Q: What surface does the binder cover?

A: A stretch of helices, strands and loops on an Initiator Replication family protein from Acinetobacter, with aromatic and aliphatic side chains lying among charged ones. The binder is a 73-residue minibinder. All structures and outcomes here are model predictions, untested by experiment.

Q: These are the starting sequences.

Target: MRELVVKDNALINASYNLDLVEQRLILLAIVEARESGKGINANDPLEVHAEGYINQFGVHRNTAYQALKDACNDLFARQFSYQKINERGNIENYRSRWVSEIGYVDNEAVVKLIFYH

Binder: MSMYERLYRIFYRRIRKIFDRADRRTGRKYSGRDLREIGFELFALREELLRKSGASPEVVERALKDALFEVLK

Backbone model:
């Protein structure tokens, strides 16, 4: 095996585009999609409860609710731009994102999201 | 083969291994420790390929997302 593993430096930098809370939110939503039977392409929003985030990752409750709210806004704002060259040879510029819809319900302490696919 | 296609194939193979291993160990009932490990491997893989491929961050992110969702379909 010739692959170099540069984990230590890569790990420090790996989270700067997606914040740690955003990464955890994506993972919890994926798990919810699988456990609920809704699937990753669900039309109904996937639900990620703050209690699940707190319990699974052992974070302080006092900061968890605001961190999830912030992650919702930040994840929705993230876009990745890319280009295609069409059949005429012209450049087409596209943007995409992780979610098509995401929100936080304060009274229920839940994130609801739909993955963009 | 485009950079996107090359990255997609690498991501798909590697992500499938990550989840196959985790699923066999846990029966798809992930603890918080399991989730942290999956997240570490997945997003470290993203950083590894971003650095090694020379591709734009956007191409890497698209390939990652597409491969991840295909594995988990």
């Amino acid at each position: 095996m010739r692959e170099l593993v540069v984990k230590d430096n890569a790990l420090i930098n790996a989270s700067y585009n997606l914040d740690l809370v955003e990464q955890r939110l994506i993972l919890l939503a994926i798990v919810e999609a699988r456990e609920s039977g809704k699937g990753i392409n669900a039309n109904d929003p996937l639900e990620v409860h703050a209690e699940g985030y707190i319990n699974q990752f052992g974070v302080h409750r006092n900061t968890a609710y605001q961190a999830l709210k912030d992650a919702c806004n930040d994840l929705f704002a993230r876009q990745f731009s890319y280009q295609k060259i069409n059949e005429r040879g012209n450049i087409e510029n596209y943007r995409s994102r992780w979610v098509s819809e995401i929100g936080y319900v304060d009274n229920e302490a839940v994130v609801k999201l739909i993955f963009y696919h | 083969m485009s950079m996107y296609e090359r990255l997609y194939r690498i991501f798909y193979r590697r992500i499938r291994k990550i989840f196959d291993r985790a699923d066999r160990r846990t029966g798809r009932k992930y603890s918080g420790r399991d989730l942290r490990e999956i997240g570490f491997e997945l997003f470290a893989l993203r950083e590894e390929l971003l650095r090694k491929s020379g591709a734009s961050p956007e191409v890497v992110e698209r390939a990652l997302k597409d491969a991840l969702f295909e594995v988990l379909k």

Every change is made in the binder's running best, initially this sequence. After K73E, does binding go down?

A: No, it is predicted to go up, and this mutant becomes the running best. At the binder's tip, lysine and glutamate alike only graze the target's Ile40 and Asn41. The contacts do not explain the gain.

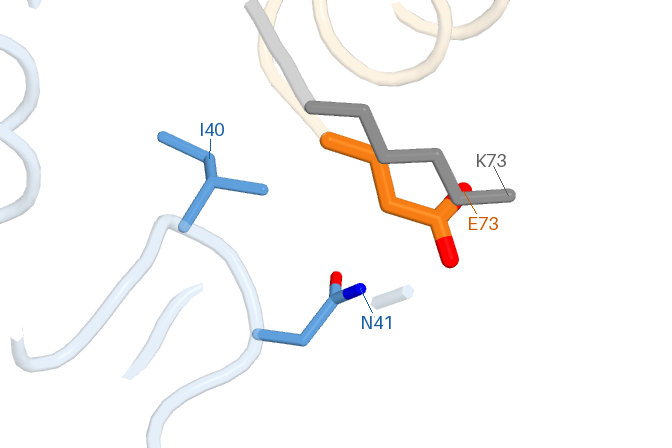
K73E near Ile40 and Asn41, with the old side chain gray, the new one orange and target residues blue. Throughout, dashed lines are the polar contacts of just the one model drawn; the discussion ignores those that don't recur across predictions.

Q: How would binding shift with D23E and Y30S?

A: It would probably weaken sharply, and no reliable binding position emerges. Asp23 in the first helix forms a salt bridge with target Arg34, while Tyr30 in the following loop hydrogen-bonds to that arginine and rests against target Val31. Either change could be responsible.

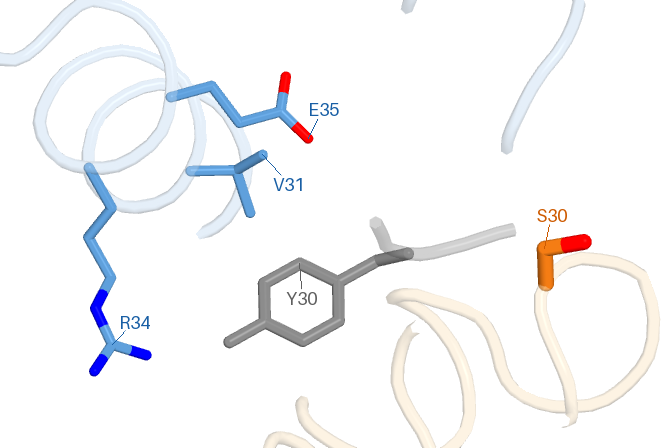
Y30S overlaid on the earlier pose, beside target Val31, Arg34 and Glu35.

Q: What is the net effect of F43T?

A: A predicted loss in binding. Phe43 in the second helix lies against target Gln23. Threonine hydrogen-bonds to that residue instead, which apparently does not make up for the missing ring.

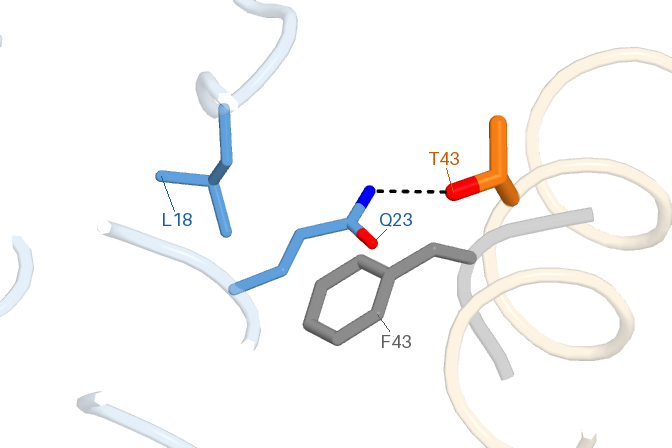
F43T with target Leu18 and Gln23.

Q: Give me a call on L68Y: keep, cut or indifferent?

A: Cut; predicted binding is much worse, with no dependable placement. Leu68 in the third helix sits against the target's Ile30 and Trp98. Tyrosine is probably too large or too polar for that hydrophobic space.

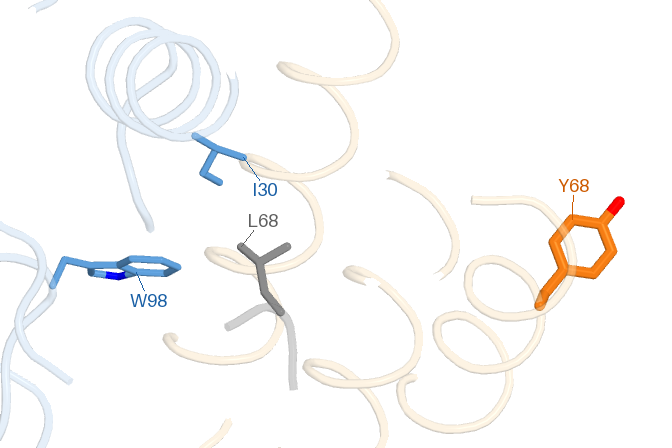
L68Y overlaid on the earlier pose, beside target Ile30 and Trp98.

Q: Does E61Q lower binding?

A: Yes, the prediction falls steeply, and the binder's placement becomes uncertain. Glu61 in the third helix touches the target's Leu18, Phe80 and Trp98, and hydrogen-bonds to the tryptophan. Glutamine has nearly the same shape, which suggests that the charged carboxylate matters.

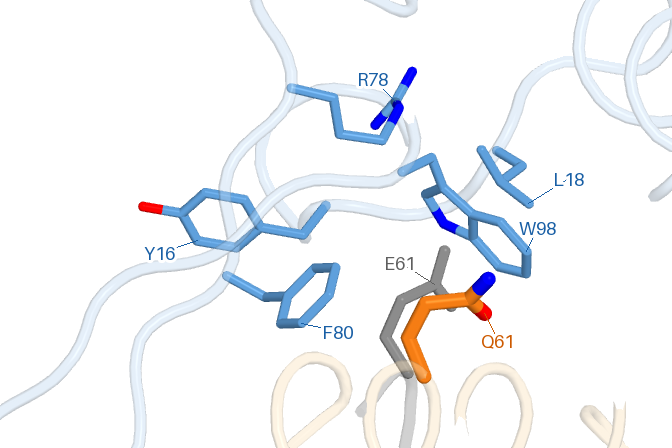
E61Q overlaid on the earlier pose, among target Tyr16, Leu18, Arg78, Phe80 and Trp98.

Q: How would binding respond to F19H?

A: It would likely weaken greatly. Phe19 in the first helix only brushes target Arg34. With histidine, the binder shifts and hydrogen-bonds to target Lys7, while its Tyr30 leaves target Val31 and its Arg36 leaves target Gln56 and Phe57. The phenylalanine may help hold the binder's own shape.

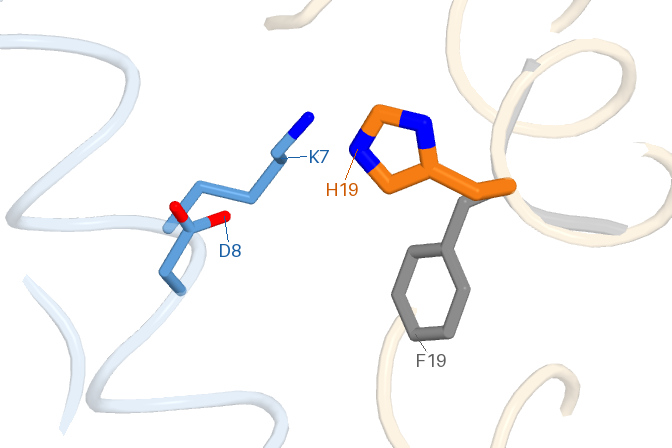
F19H near target Lys7 and Asp8, with the old binder overlaid on the new pose.

Q: What is the net result of D23Y with L50K?

A: A loss in predicted binding. Tyr23 leans on target Arg34 and hydrogen-bonds to it, but the salt bridge goes, as does the bond from binder Tyr30 to that arginine. Position 50 in the second helix skims target Asn17 either way. The lost charge pair is a plausible cause, though L50K may contribute.

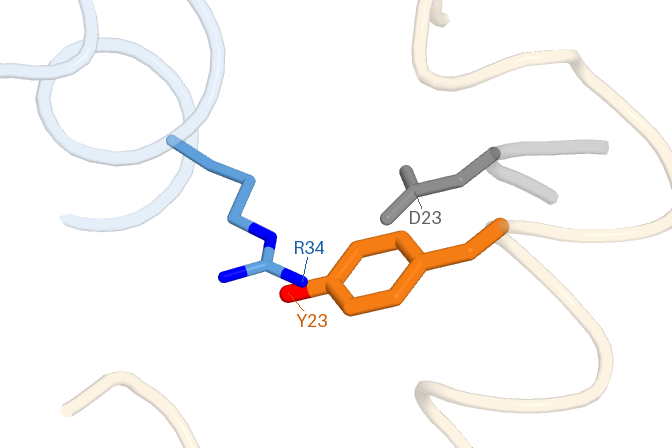
D23Y beside target Arg34.

Q: Keep, cut or indifferent on E58M?

A: Indifferent; predicted binding is about flat, so the running best stands. Both side chains lie against the target's Phe80 and Ser81 from the third helix. Methionine gives up a hydrogen bond to the Ser81 backbone, perhaps offset by contacts gained elsewhere.

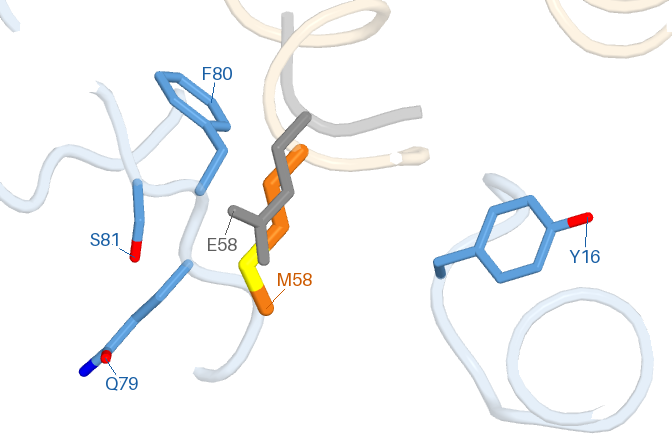
E58M with target Tyr16, Gln79, Phe80 and Ser81.

Q: Does binding drop after F69M?

A: No, it is expected to rise, and the change is carried forward. Phe69 in the third helix meets the target's Ile40, Trp98 and Phe115. Methionine trades Trp98 for target His117, and binder Phe19, Ile38 and Leu72 gain contacts. A flexible hydrophobic chain may let the surfaces settle together better.

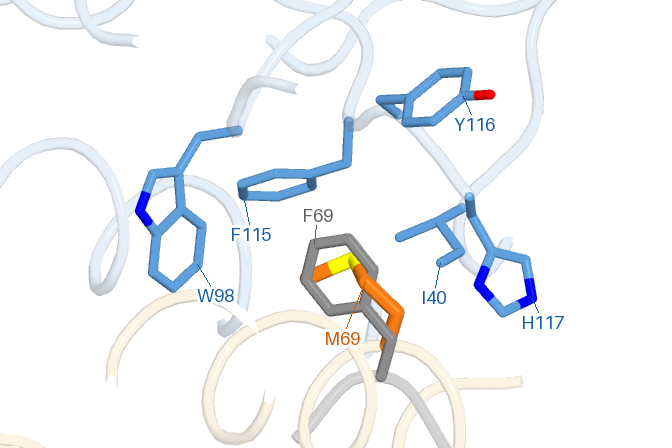
F69M among target Ile40, Trp98, Phe115, Tyr116 and His117.

Q: How would R62H shift binding?

A: It would probably shift little, so the change is not kept. Arg62 in the third helix touches the target's Phe80 and Tyr82, with its positive charge near target Lys84. Histidine keeps both ring contacts and removes the like-charge pairing, which alone seems insufficient.

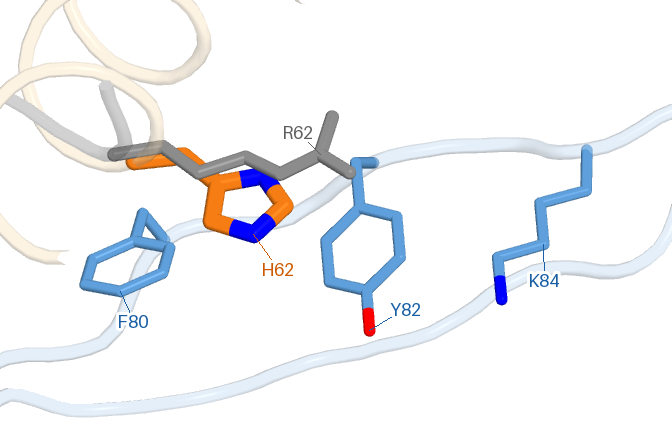
R62H with target Phe80, Tyr82 and Lys84.

Q: What is the net effect of D23N?

A: A large predicted loss, leaving no trustworthy binding position. Asparagine matches aspartate in size but cannot form a salt bridge with target Arg34. Made alone, this change points to the importance of the negative charge.

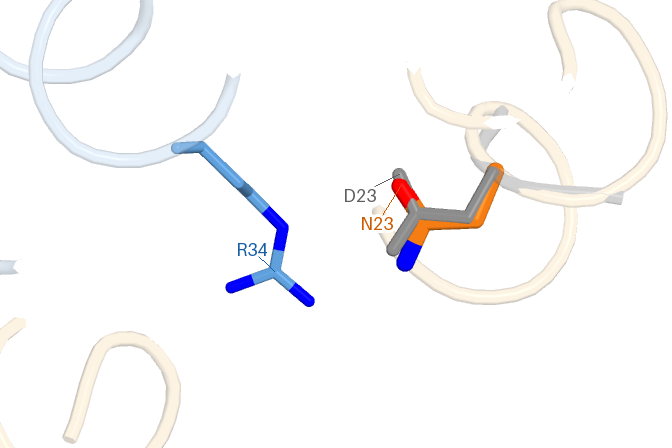
D23N overlaid on the earlier pose, beside target Arg34.

Q: What is the call on R62F?

A: Keep; predicted binding improves, giving a new running best. Phenylalanine retains the target's Phe80 and Tyr82 and also reaches its Ser81, Tyr94, Arg95 and Ser96. Binder Tyr4 and Val59 join in against Tyr82. Since histidine also removes the repulsion, the benefit probably comes from a larger, more hydrophobic ring on this aromatic patch.

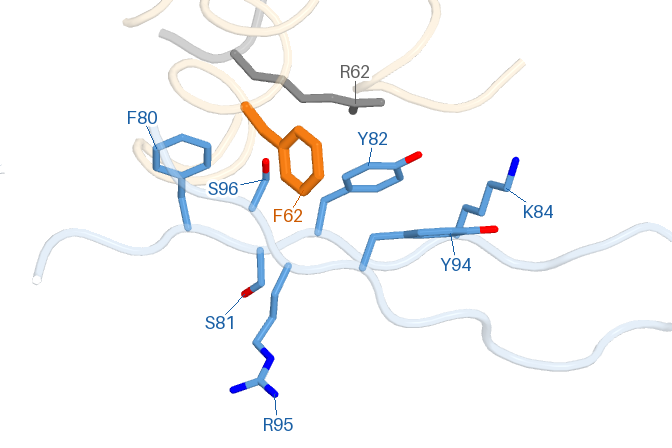
R62F with target Phe80, Ser81, Tyr82, Lys84, Tyr94, Arg95 and Ser96.

Q: Does binding go down with E47S and L72G?

A: Yes, by a wide margin in the prediction. Glu47 in the second helix touches target Ala14, whereas serine holds no lasting contact. Leu72 ends the third helix against the target's Ile30, Arg34 and Ile40, which glycine hardly reaches. Emptying that spot is probably costly, but the two effects cannot be separated.

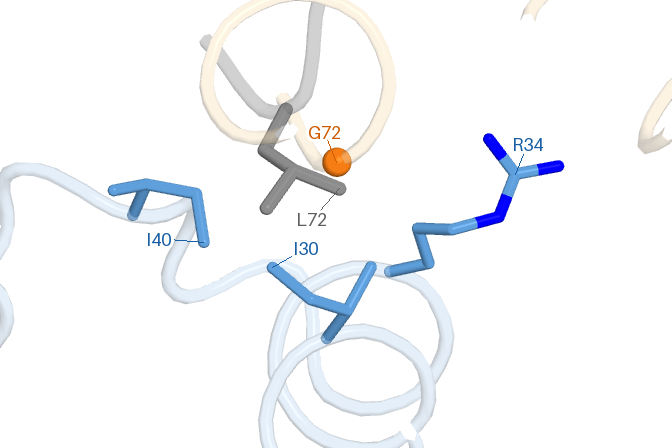
L72G with target Ile30, Arg34 and Ile40.

Q: How would binding move with R46K and M69F?

A: It would likely weaken a great deal. Arg46 in the second helix rests on target Tyr16, while lysine just grazes target Asn17 and Leu18. Phe69 regains target Trp98, but binder Phe19 loses target Ile30 and Arg34. This fits the earlier preference for methionine, although R46K may share the blame.

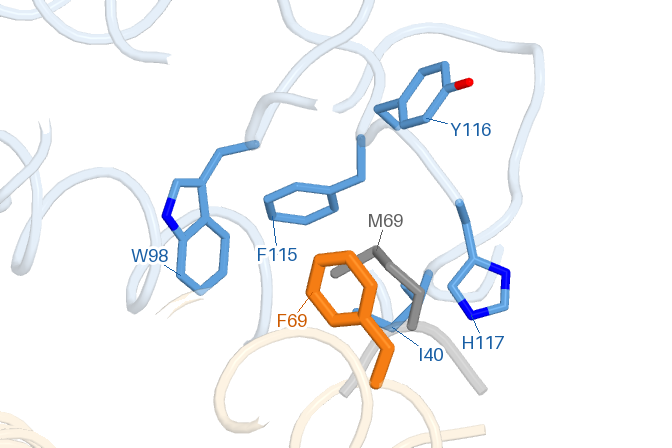
M69F among target Ile40, Trp98, Phe115, Tyr116 and His117.

Q: What does F19D do on balance?

A: It brings a heavy predicted loss. Phe19 now lies against the target's Ile30 and Arg34. Aspartate gains a salt bridge to the arginine but gives up that packing. As with histidine, a polar group seems a poor substitute for the hydrophobic ring.

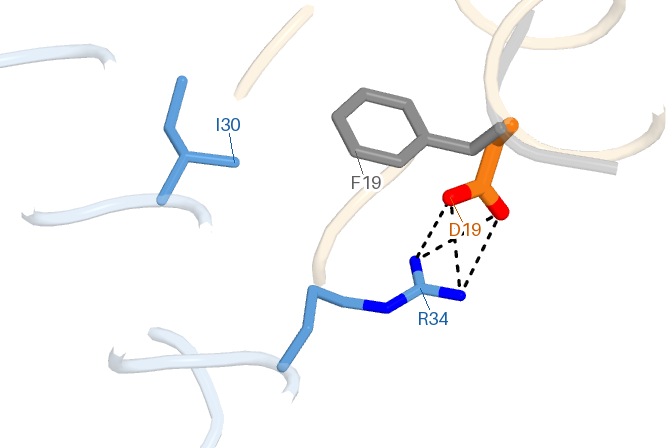
F19D with target Ile30 and Arg34.

Q: Keep, cut or indifferent on R28E with R46Y?

A: Keep; modelled binding improves, and both enter the running best. Arg28, in a binder loop, presses a like charge against target Arg34, whereas glutamate only brushes target Glu35. Tyr46 leaves target Tyr16 to lie against target Leu18 and hydrogen-bond to its backbone. Less repulsion, the new anchor or both could explain the gain.

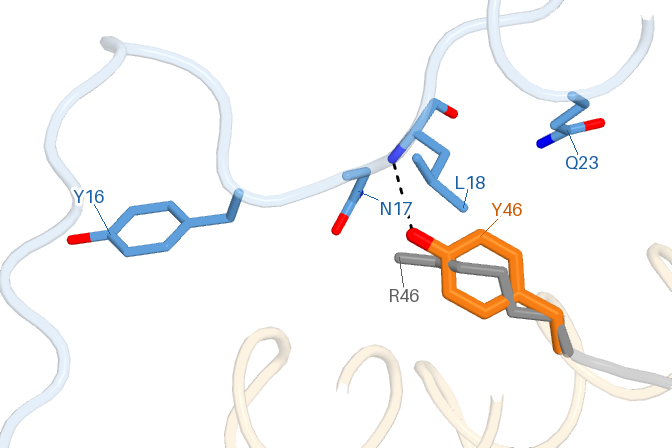
R46Y near target Tyr16, Asn17, Leu18 and Gln23, with the old binder overlaid on the new pose.

Q: Does F19K reduce binding?

A: Yes, the predicted drop is large, with no reliable placement. Lysine would put a positive charge beside target Arg34 and remove the ring from target Ile30. Since histidine and aspartate also fare badly, losing the ring is the likely common cause.

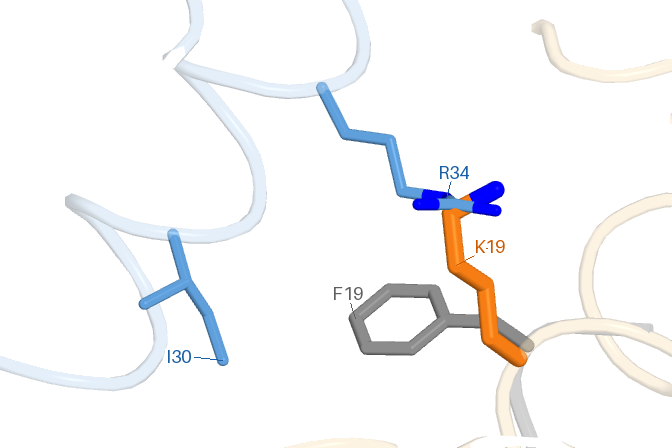
F19K overlaid on the earlier pose, beside target Ile30 and Arg34.

Q: How would binding shift with E70I?

A: It would probably stay about level, and the change is not kept. Glu70 in the third helix skims target His117, and isoleucine makes no consistent contact. The position seems too peripheral for added hydrophobicity to help.

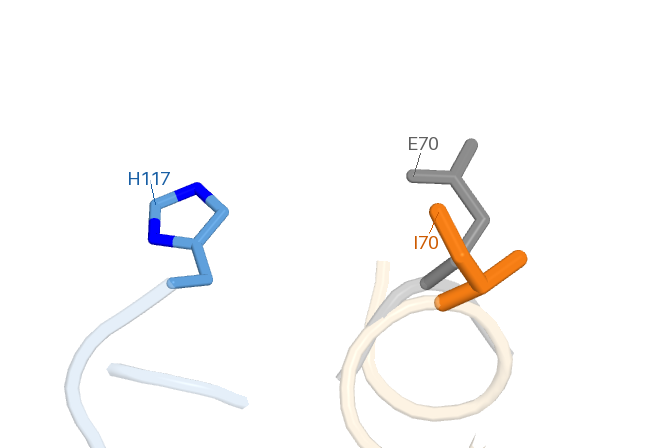
E70I near target His117.

Q: Which design is best overall?

A: The one carrying R28E, R46Y, R62F, F69M and K73E. It is predicted to bind far better than the start, with a confidently modelled interface.

Final binder: MSMYERLYRIFYRRIRKIFDRADRRTGEKYSGRDLREIGFELFALYEELLRKSGASPEVVEFALKDALMEVLE

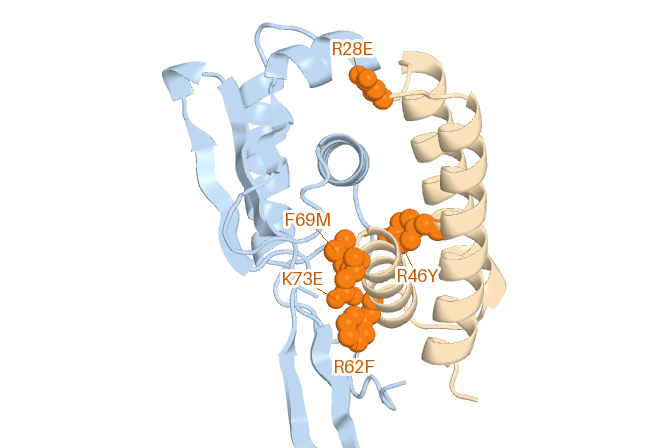
The final complex, with the target pale blue, the binder pale orange and the changed side chains as orange spheres.

Q: What does this target want from a binder?

A: The predictions favor hydrophobic side chains of fitting size along the binder's third helix: phenylalanine at 62 against target Phe80 and Tyr82, leucine at 68 against target Ile30 and Trp98, and methionine at 69 against target Ile40, Phe115 and His117. They also favor phenylalanine at binder positions 19 and 43.

Two binder acids appear central: Asp23, paired with target Arg34, and Glu61, which in the final design bonds to target Trp98 and Arg78. Binder Tyr30, Tyr46, Leu72 and Glu28 have support only from paired changes. Glu73 is favored for unclear reasons, while positions 58 and 70 tolerate the replacements tried.

The predictions argue against neutralizing either central acid, enlarging Leu68 to tyrosine, or trading Phe19 or Phe43 for a polar residue, even one that adds a hydrogen bond or salt bridge.